# A minibinder against a mycobacterial transglutaminase-like protein

An isoleucine on one of the target's strands marks the centre of this site, with side chains from the binder's helices and terminal strand gathered around it. The target is a transglutaminase-like domain-containing protein from Mycobacterium, and the binder is a 93-residue minibinder.

Target sequence: MWRMRVVHTTGYAYQSPVTASYNEARLTPRSNTRQNVILNRVETIPATRSYRYIDYWGTAVTAFDLHAPHTELTVTSSSVVETERPEPPAAKATWADLESPAVIDRFDEVLRPTPHTPASKRVAAVGKRIMKYHEPADAVVAAARWARSEMDYLPGTTGVHSSGLDALDQGKGVCQDFAHLSLIVLRSMGIPGRYVSGYLHPKSDAAIGKTVEGRSHAWIQAWTGGWWNYDPTNETEITEQYISVGVGRDYTDVSPLKGIYSGLGVTDLDVDVEITRLA

Starting binder sequence: MREEYKEKIEKILELMQEVRGRSFEELMEYKDEFAEHISELLDELGEEELLEAMLEMVREKNIKLSEGNVYRILAAFAFLVRHGEDVQVLVEQ

Co-folded model of the target and the binder:
Amino acid sequence: MWRMRVVHTTGYAYQSPVTASYNEARLTPRSNTRQNVILNRVETIPATRSYRYIDYWGTAVTAFDLHAPHTELTVTSSSVVETERPEPPAAKATWADLESPAVIDRFDEVLRPTPHTPASKRVAAVGKRIMKYHEPADAVVAAARWARSEMDYLPGTTGVHSSGLDALDQGKGVCQDFAHLSLIVLRSMGIPGRYVSGYLHPKSDAAIGKTVEGRSHAWIQAWTGGWWNYDPTNETEITEQYISVGVGRDYTDVSPLKGIYSGLGVTDLDVDVEITRLA
Amino acid sequence: MREEYKEKIEKILELMQEVRGRSFEELMEYKDEFAEHISELLDELGEEELLEAMLEMVREKNIKLSEGNVYRILAAFAFLVRHGEDVQVLVEQ
């Protein structure tokens, strides 16, 4: 068990002052079987009233609007979370189980292509080869390893709107791209897959009380008889170092801050994630 | 609460149930459906009074909407009504 404090700061600078904006932040972890959220606070600058709701996928959302002129928006989420290693799922589905109409109907939304995870004959051919040599759970790992091997980790070559195929074509990507490409392979094999957003402490031997620069991170969940987590970027199942925040079909369902405004344009402010292991 | 507003509020709450949990981008598909109903009530009651009336009706009729969903959907469509076609969407990692 780890206990961690995470402070995540993000926001926008507007090209010219805007008179109003409406925003949704997906920066609030939820308690589940492997993590216990002790506290979370989401604060904004400029300060405003906020509202919380649970979205379709089960992610906690903080919504807020601003009705006065502003040139910047800063959102800070502070959380204290206890984490455990996940237990492996008890059930192991076969390919025949995954092909059953009951499973396909149940997981339809996480088996279909999305704009970030489009269907591809090239990637489907990879999935077919993986299926020849692997049962479904092992096929998830093989797909993730293939995705990791096809691209160099390099920030700045893809954007939040890039698909897993765009990244594959560039040969470069970040955790979002590895997760999306992995999902394209999984879905081509009939394996239900979800995109997960969260945080990763960079050190497995973290000193208690030391604040470090953490990572906003992304990985996948796969259903092979039960849901389980795998991180394609670091080629591992998740550990106590991981805090989950959002889940959905792709990045669009879990983007940390999304909003609208009336105006000319924005520049993203620097994103900062600080993590401190407390226990 | 005035009876003349009650039917209009019920219609808006029915639409809110259809879209509960949807992301803001998905809510934009319903802009025209919400705009007509919401703009009249916003002009007559203001956002705060309208919100209070909606929450009261949710409790009274045991409507399956969380308070957070009522707040955020009203706020999103009030924004769209006030600013019309001059809306930009932005996303951050």

Every structure and every effect on binding described here is computed rather than measured. Each mutant is made from, and compared with, the working design, meaning the best so far. At first this is the starting binder.

## The helical face and the paired strand

Binder Ala76 rests on target Tyr22, while binder Phe79 spreads across target Ala20, Ser21, Tyr22, Ile260 and Tyr261. Does combining p.Ala76Gly and p.Phe79Asn, both in the fourth helix, damage the interface?

Yes, binding is predicted to suffer, and the mutant is set aside. Gly76 only grazes the target, and Asn79 keeps just Tyr22 and Ile260. Lost nonpolar surface is a likely cause, and glycine may also loosen the helix, but the two effects cannot be separated.

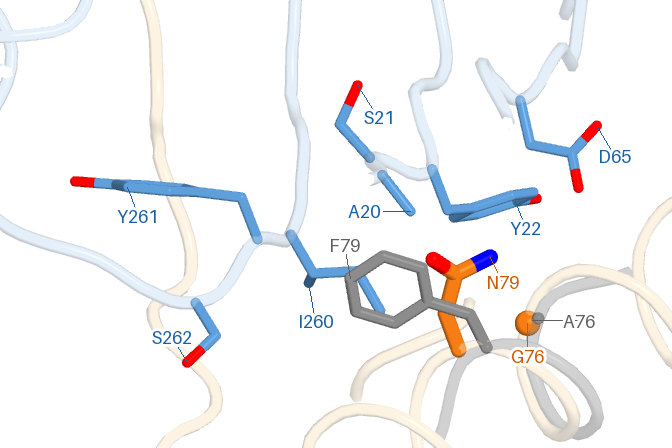
The replacements p.Ala76Gly and p.Phe79Asn, with old side chains in gray, new ones in orange and target residues, including Tyr22, Ile260 and Tyr261, in blue. Throughout, dashed lines are the polar contacts of just the one model drawn; some don't hold up in repeat predictions, and the text doesn't count them.

On the binder's strand, Gln88 lies against target Tyr261 and pairs with its backbone. Binder Glu92 makes backbone hydrogen bonds to target Tyr251 and Leu257, and touches Tyr12 and the similarly charged Asp268. Do p.Gln88Gly and p.Glu92Gln make a weaker binder?

No, predicted binding is about the same, so the working design stays. The backbone bonds survive, and Gln92 adds hydrogen bonds to target Thr10 and the Gly11 backbone. The strand probably relies more on its main chain than on these particular side chains.

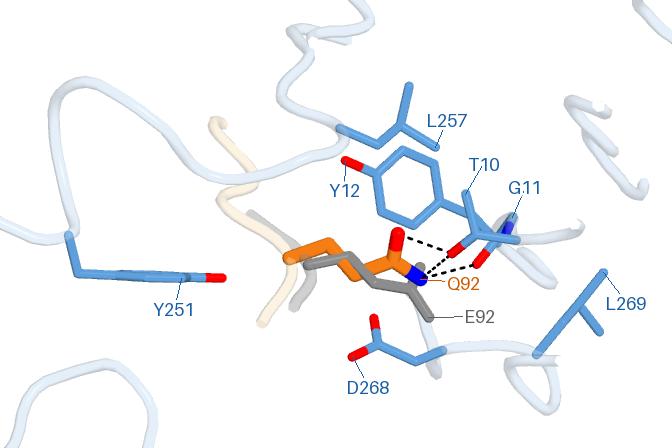
The replacement p.Glu92Gln among target Thr10, Gly11, Tyr12, Leu257 and Asp268.

Binder Glu25, in the second helix, forms a salt bridge with target Lys258, while binder Glu47, in the third, sits near target Asp65. How would you characterise the outcome of p.Glu25Lys with p.Glu47Asn?

Modelled binding is impaired, and the pair is dropped. Neither new residue holds a lasting contact with the target. Trading a salt bridge for neighbouring positive charges plausibly costs more than removing an acidic repulsion returns, though neither replacement is tested alone.

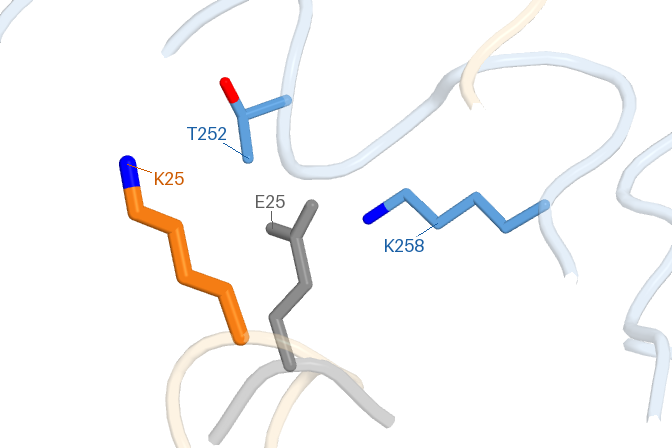
The replacement p.Glu25Lys beside target Lys258 and Thr252.

Binder Gly68, in the fourth helix, brushes target Tyr51, Arg52 and Tyr53. Is p.Gly68Pro deleterious to binding?

Yes, it is predicted to be deleterious and is not kept. Pro68 brushes only Arg52, binder Asn69 leaves target Tyr53, and binder Tyr71 leaves target Arg49. Proline's ring restricts the backbone and may shift this part of the helix. The Arg49 contact is a poor explanation, since it loosens even in the neutral strand mutant above.

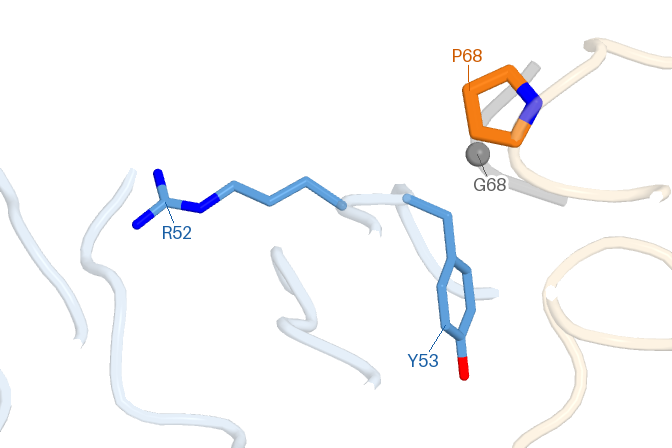
The replacement p.Gly68Pro near target Arg52 and Tyr53.

Binder Glu92 still lies against target Tyr12 and the acidic Asp268. Is p.Glu92Gln alone likely to gain or lose affinity?

Probably neither: computed affinity holds, and glutamate stays. Gln92 retains the backbone bonds to target Tyr251 and Leu257 and forms a hydrogen bond with Thr10. Removing the charge brings no clear benefit, which suggests that repulsion from Asp268 is a small burden at most.

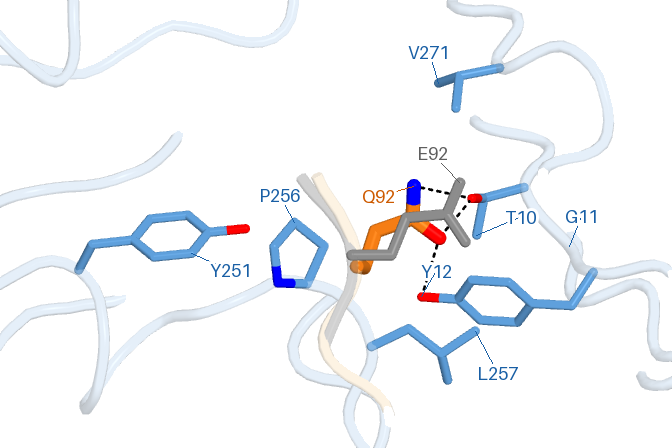
The replacement p.Glu92Gln with target Thr10, Tyr12, Tyr251 and Leu257.

## The second helix and the surrounding nonpolar contacts

Binder Phe24, in the second helix, presses against target Tyr22, Glu24 and Ile260. On the strand, binder Leu90 covers target Tyr12, Gly259, Tyr261 and Val266. Would p.Phe24Tyr with p.Leu90Ala damage the interface?

No, binding is expected to hold, though without a gain to carry forward. Tyr24 keeps the ring's contacts, reaches target Lys258 and hydrogen-bonds to target Glu24. Ala90 still pairs with Gly259 and touches Tyr12, Tyr261 and Val266. Preserving the ring and the backbone pairing may be enough, although a gain at one position could mask a loss at the other.

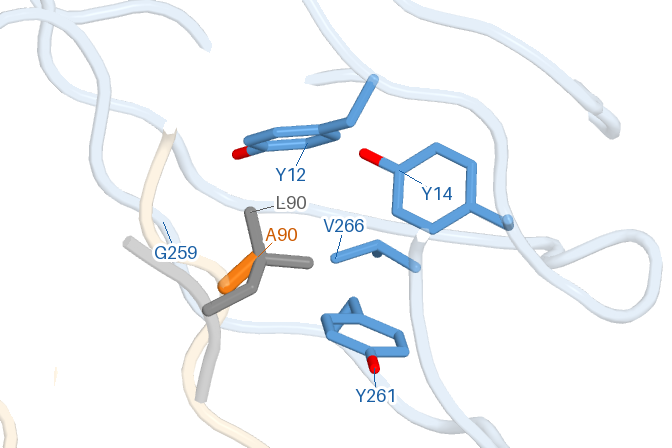
The replacement p.Leu90Ala facing target Tyr12, Gly259, Tyr261 and Val266.

With binder Phe24 on target Tyr22, Glu24 and Ile260, and binder Glu92 beside target Tyr12 and Asp268, do p.Phe24Tyr and p.Glu92Leu make a weaker binder?

Yes, the mutant is predicted to be weaker and is discarded. Tyr24 hydrogen-bonds to target Asp65, while Leu92 keeps its backbone bonds and meets target Gly11, Tyr12, Leu257 and Asp268. These contacts do not readily explain the loss. Because the previous mutant tolerates Tyr24, leucine in a partly polar setting is the likelier cause, but it is not isolated.

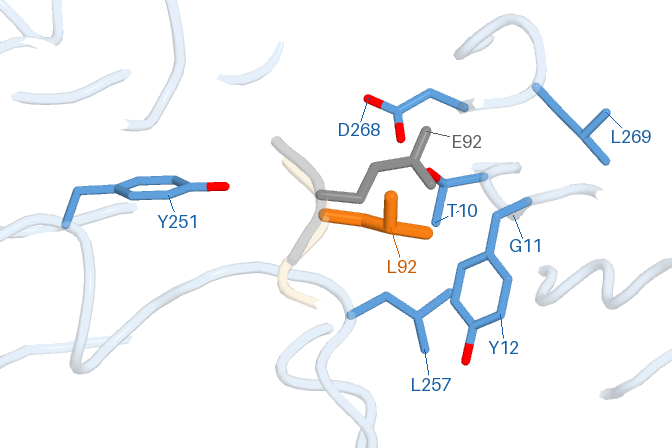
The replacement p.Glu92Leu among target Gly11, Tyr12, Leu257 and Asp268.

Binder Val89 leans on target Ile260, and its strand neighbour Leu90 faces target Tyr12, Tyr261 and Val266. What is the binding outcome of p.Val89Lys with p.Leu90Trp?

Modelled binding is essentially unchanged, and neither is adopted. Lys89 meets target Tyr261 and hydrogen-bonds to the Leu264 backbone. Trp90 lies along target Lys258, Gly259 and Ile260, without leucine's backbone bond to Gly259. New contacts appear to compensate for those given up.

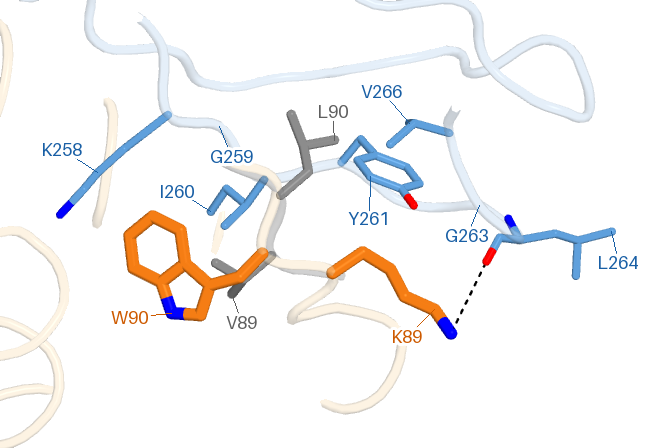
The replacements p.Val89Lys and p.Leu90Trp along target Lys258, Gly259, Ile260, Tyr261 and Leu264.

Binder Leu80 reaches from the fourth helix to target Ile260. Is p.Leu80Phe deleterious?

No, it is predicted to be neutral, and leucine remains. Phe80 touches the same isoleucine and finds no further partner, while contacts elsewhere are both gained and lost. Either hydrophobic side chain seems able to serve here.

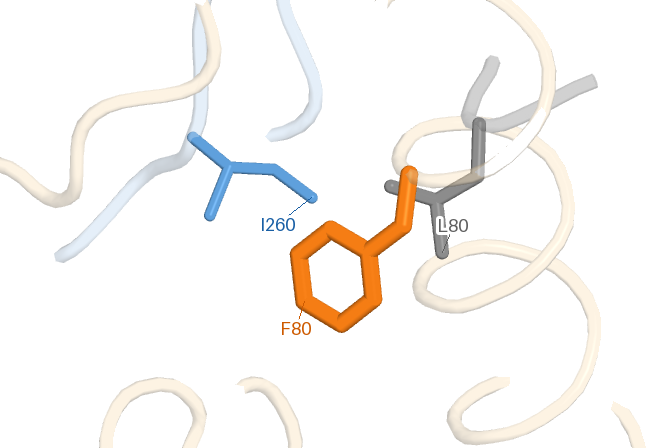
The replacement p.Leu80Phe against target Ile260.

Binder Ser23, in the loop before the second helix, skims target Glu24 and Arg26. Should p.Ser23Ala gain or lose affinity?

Likely neither: affinity is expected to hold, and the working design is unaltered. Ala23 has no persistent target contact. The serine hydroxyl probably contributes little to begin with.

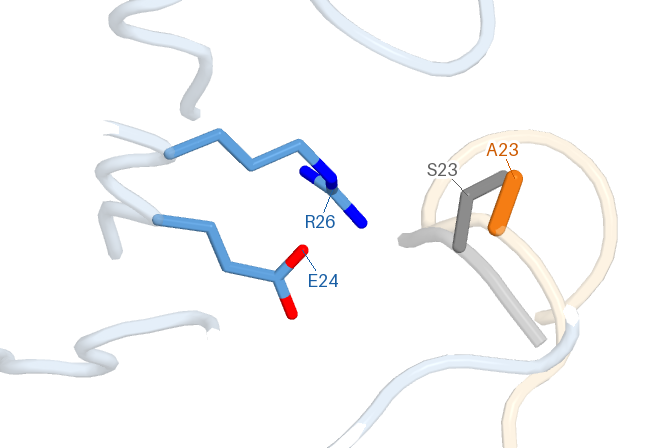
The replacement p.Ser23Ala near target Glu24 and Arg26.

Binder Phe24 sits against target Tyr22, Glu24 and Ile260, while the binder's last residue, Gln93, lightly touches target Thr10, Tyr251, Pro256 and Val271. Does p.Phe24Arg with p.Gln93Ser damage the interface?

Yes, predicted binding suffers severely, and the mutant is rejected. The binder cannot be placed reliably on the target, so there are no new contacts to read. Putting a charge where an aromatic ring meets Tyr22 and Ile260 is the probable cause, despite the nearby target Glu24, although Ser93 may contribute.

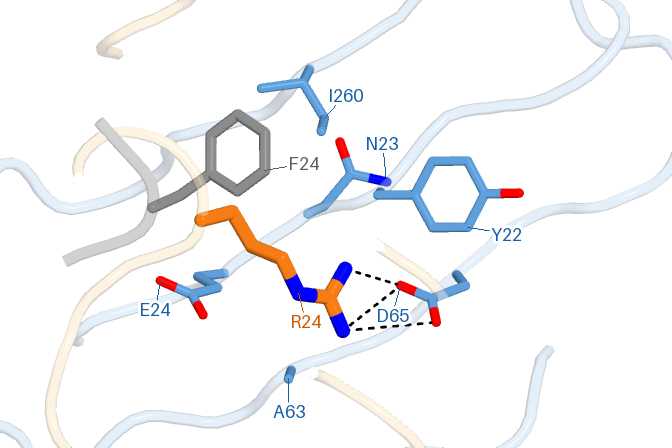
The replacement p.Phe24Arg with target Tyr22, Glu24, Asp65 and Ile260.

## The fourth helix and the terminal strand

Binder Asn69, in the fourth helix, rests on target Tyr53, and binder Gln88 meets target Tyr261 through packing and backbone pairing. Do p.Asn69Gln and p.Gln88Gly make a weaker binder?

No, they make one predicted to be stronger, and both enter the working design. Gln69 stays on Tyr53 and Gly88 keeps the backbone bond. Binder Tyr71 exchanges target Arg49 for Ala63, Phe64 and the Asp65 backbone, but the neutral Lys89 and Trp90 mutant shows that shift too, so the contacts leave the gain unexplained. Gly88 brings no benefit in its earlier pairing, which hints at Gln69 without establishing it.

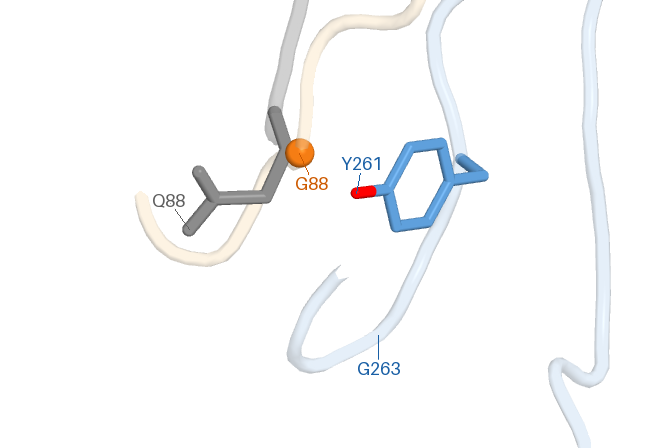
The replacement p.Gln88Gly beside target Tyr261 and Gly263.

In this new working design, binder Ala76 offers only a methyl group to target Tyr22. How would you characterise the outcome of p.Ala76Phe?

Computed binding improves, and Phe76 is carried forward. Its ring spans target Tyr22 and Ile260. Binder Phe24 gains contact with target Glu24, Lys258 and Gly259, while binder Leu80 gives up Ile260. The ring probably fills nonpolar space that alanine leaves open, consistent with the poorer result of the mutant containing Gly76.

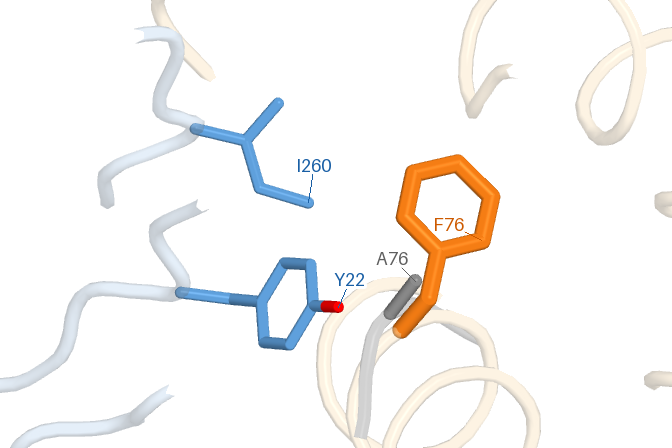
The replacement p.Ala76Phe with target Tyr22 and Ile260.

On the strand, binder Val89 now only grazes target Gly259, Ile260 and Tyr261. Is p.Val89Ala deleterious?

No, the prediction is neutral, and valine is retained. Ala89 makes the same light contacts, with some rearrangement nearby. Since lysine is also tolerated here in a double mutant, this side chain appears to bear little of the load.

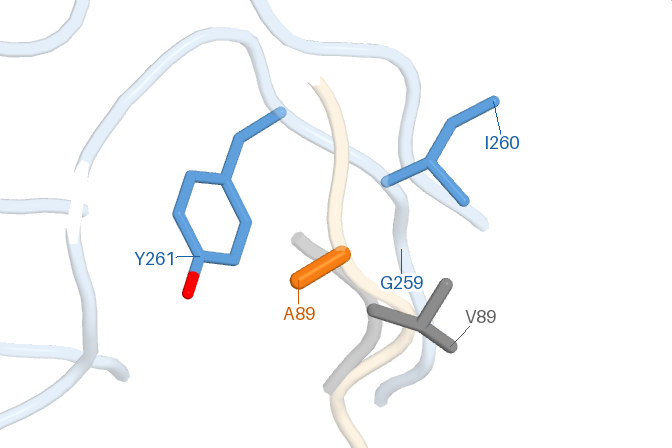
The replacement p.Val89Ala near target Gly259, Ile260 and Tyr261.

Binder Gly68 still brushes target Tyr51, Arg52 and Tyr53, and binder Glu92 now hydrogen-bonds to target Thr10 as well as Tyr251 and Leu257. Is p.Gly68Pro with p.Glu92Gln likely to gain or lose affinity?

It is predicted to lose a great deal and is not kept. Gln92 preserves those hydrogen bonds, but Pro68 and binder Gln69 both lose target Tyr53, and binder Tyr71 loses target Ala63 and Phe64. The single mutants of the starting binder point to proline, which may again unseat this end of the helix.

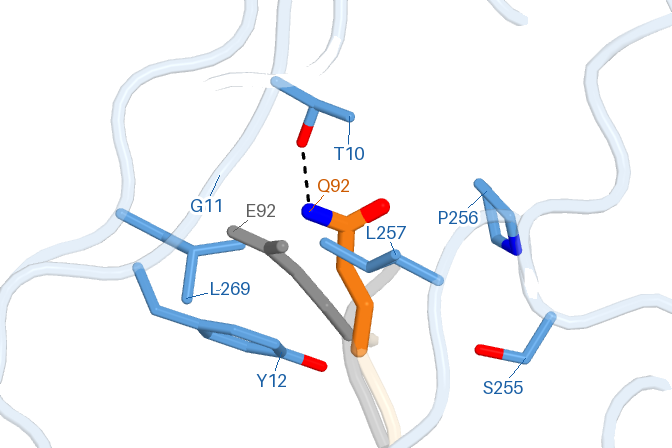
The replacement p.Glu92Gln among target Thr10, Ser255, Pro256 and Leu257.

## The whole interface

The best design overall carries p.Asn69Gln, p.Ala76Phe and p.Gln88Gly. Its predicted binding is far better than that of the starting binder, and its interface is modelled with confidence.

Final binder sequence: MREEYKEKIEKILELMQEVRGRSFEELMEYKDEFAEHISELLDELGEEELLEAMLEMVREKNIKLSEGQVYRILAFFAFLVRHGEDVGVLVEQ

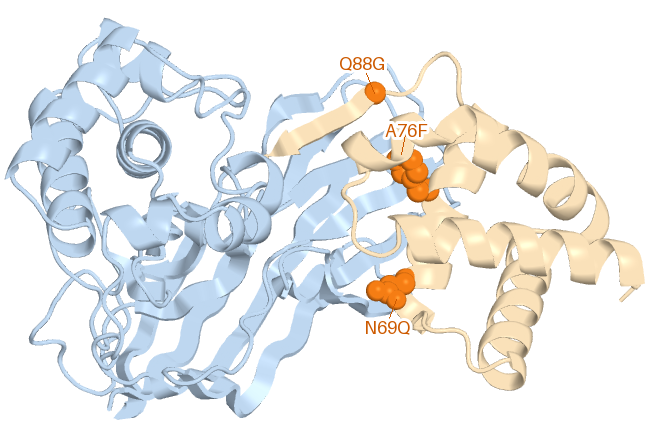
The final complex, with the target in pale blue, the binder in pale orange and side chains that differ from the start as orange spheres.

The predictions favor aromatic cover over target Tyr22 and Ile260, supplied jointly by binder Phe24, Phe76 and Phe79. Enlarging position 76 is the only gain traced to a single replacement. Around this core, they favor keeping binder Glu25 opposite target Lys258, glycine at binder position 68, and Gln69 against target Tyr53 in combination with binder Gly88.

The binder's strand pairs through the backbones of positions 88, 90 and 92 with target Tyr261, Gly259 and Leu257. Its side chains appear freer to vary, though polar glutamate or glutamine is the safer choice at 92.

The clearest thing to avoid is proline at binder position 68. On the less direct evidence of double mutants, the predictions also disfavor arginine at 24, lysine at 25, leucine at 92, and thinning the core with glycine at 76 and asparagine at 79.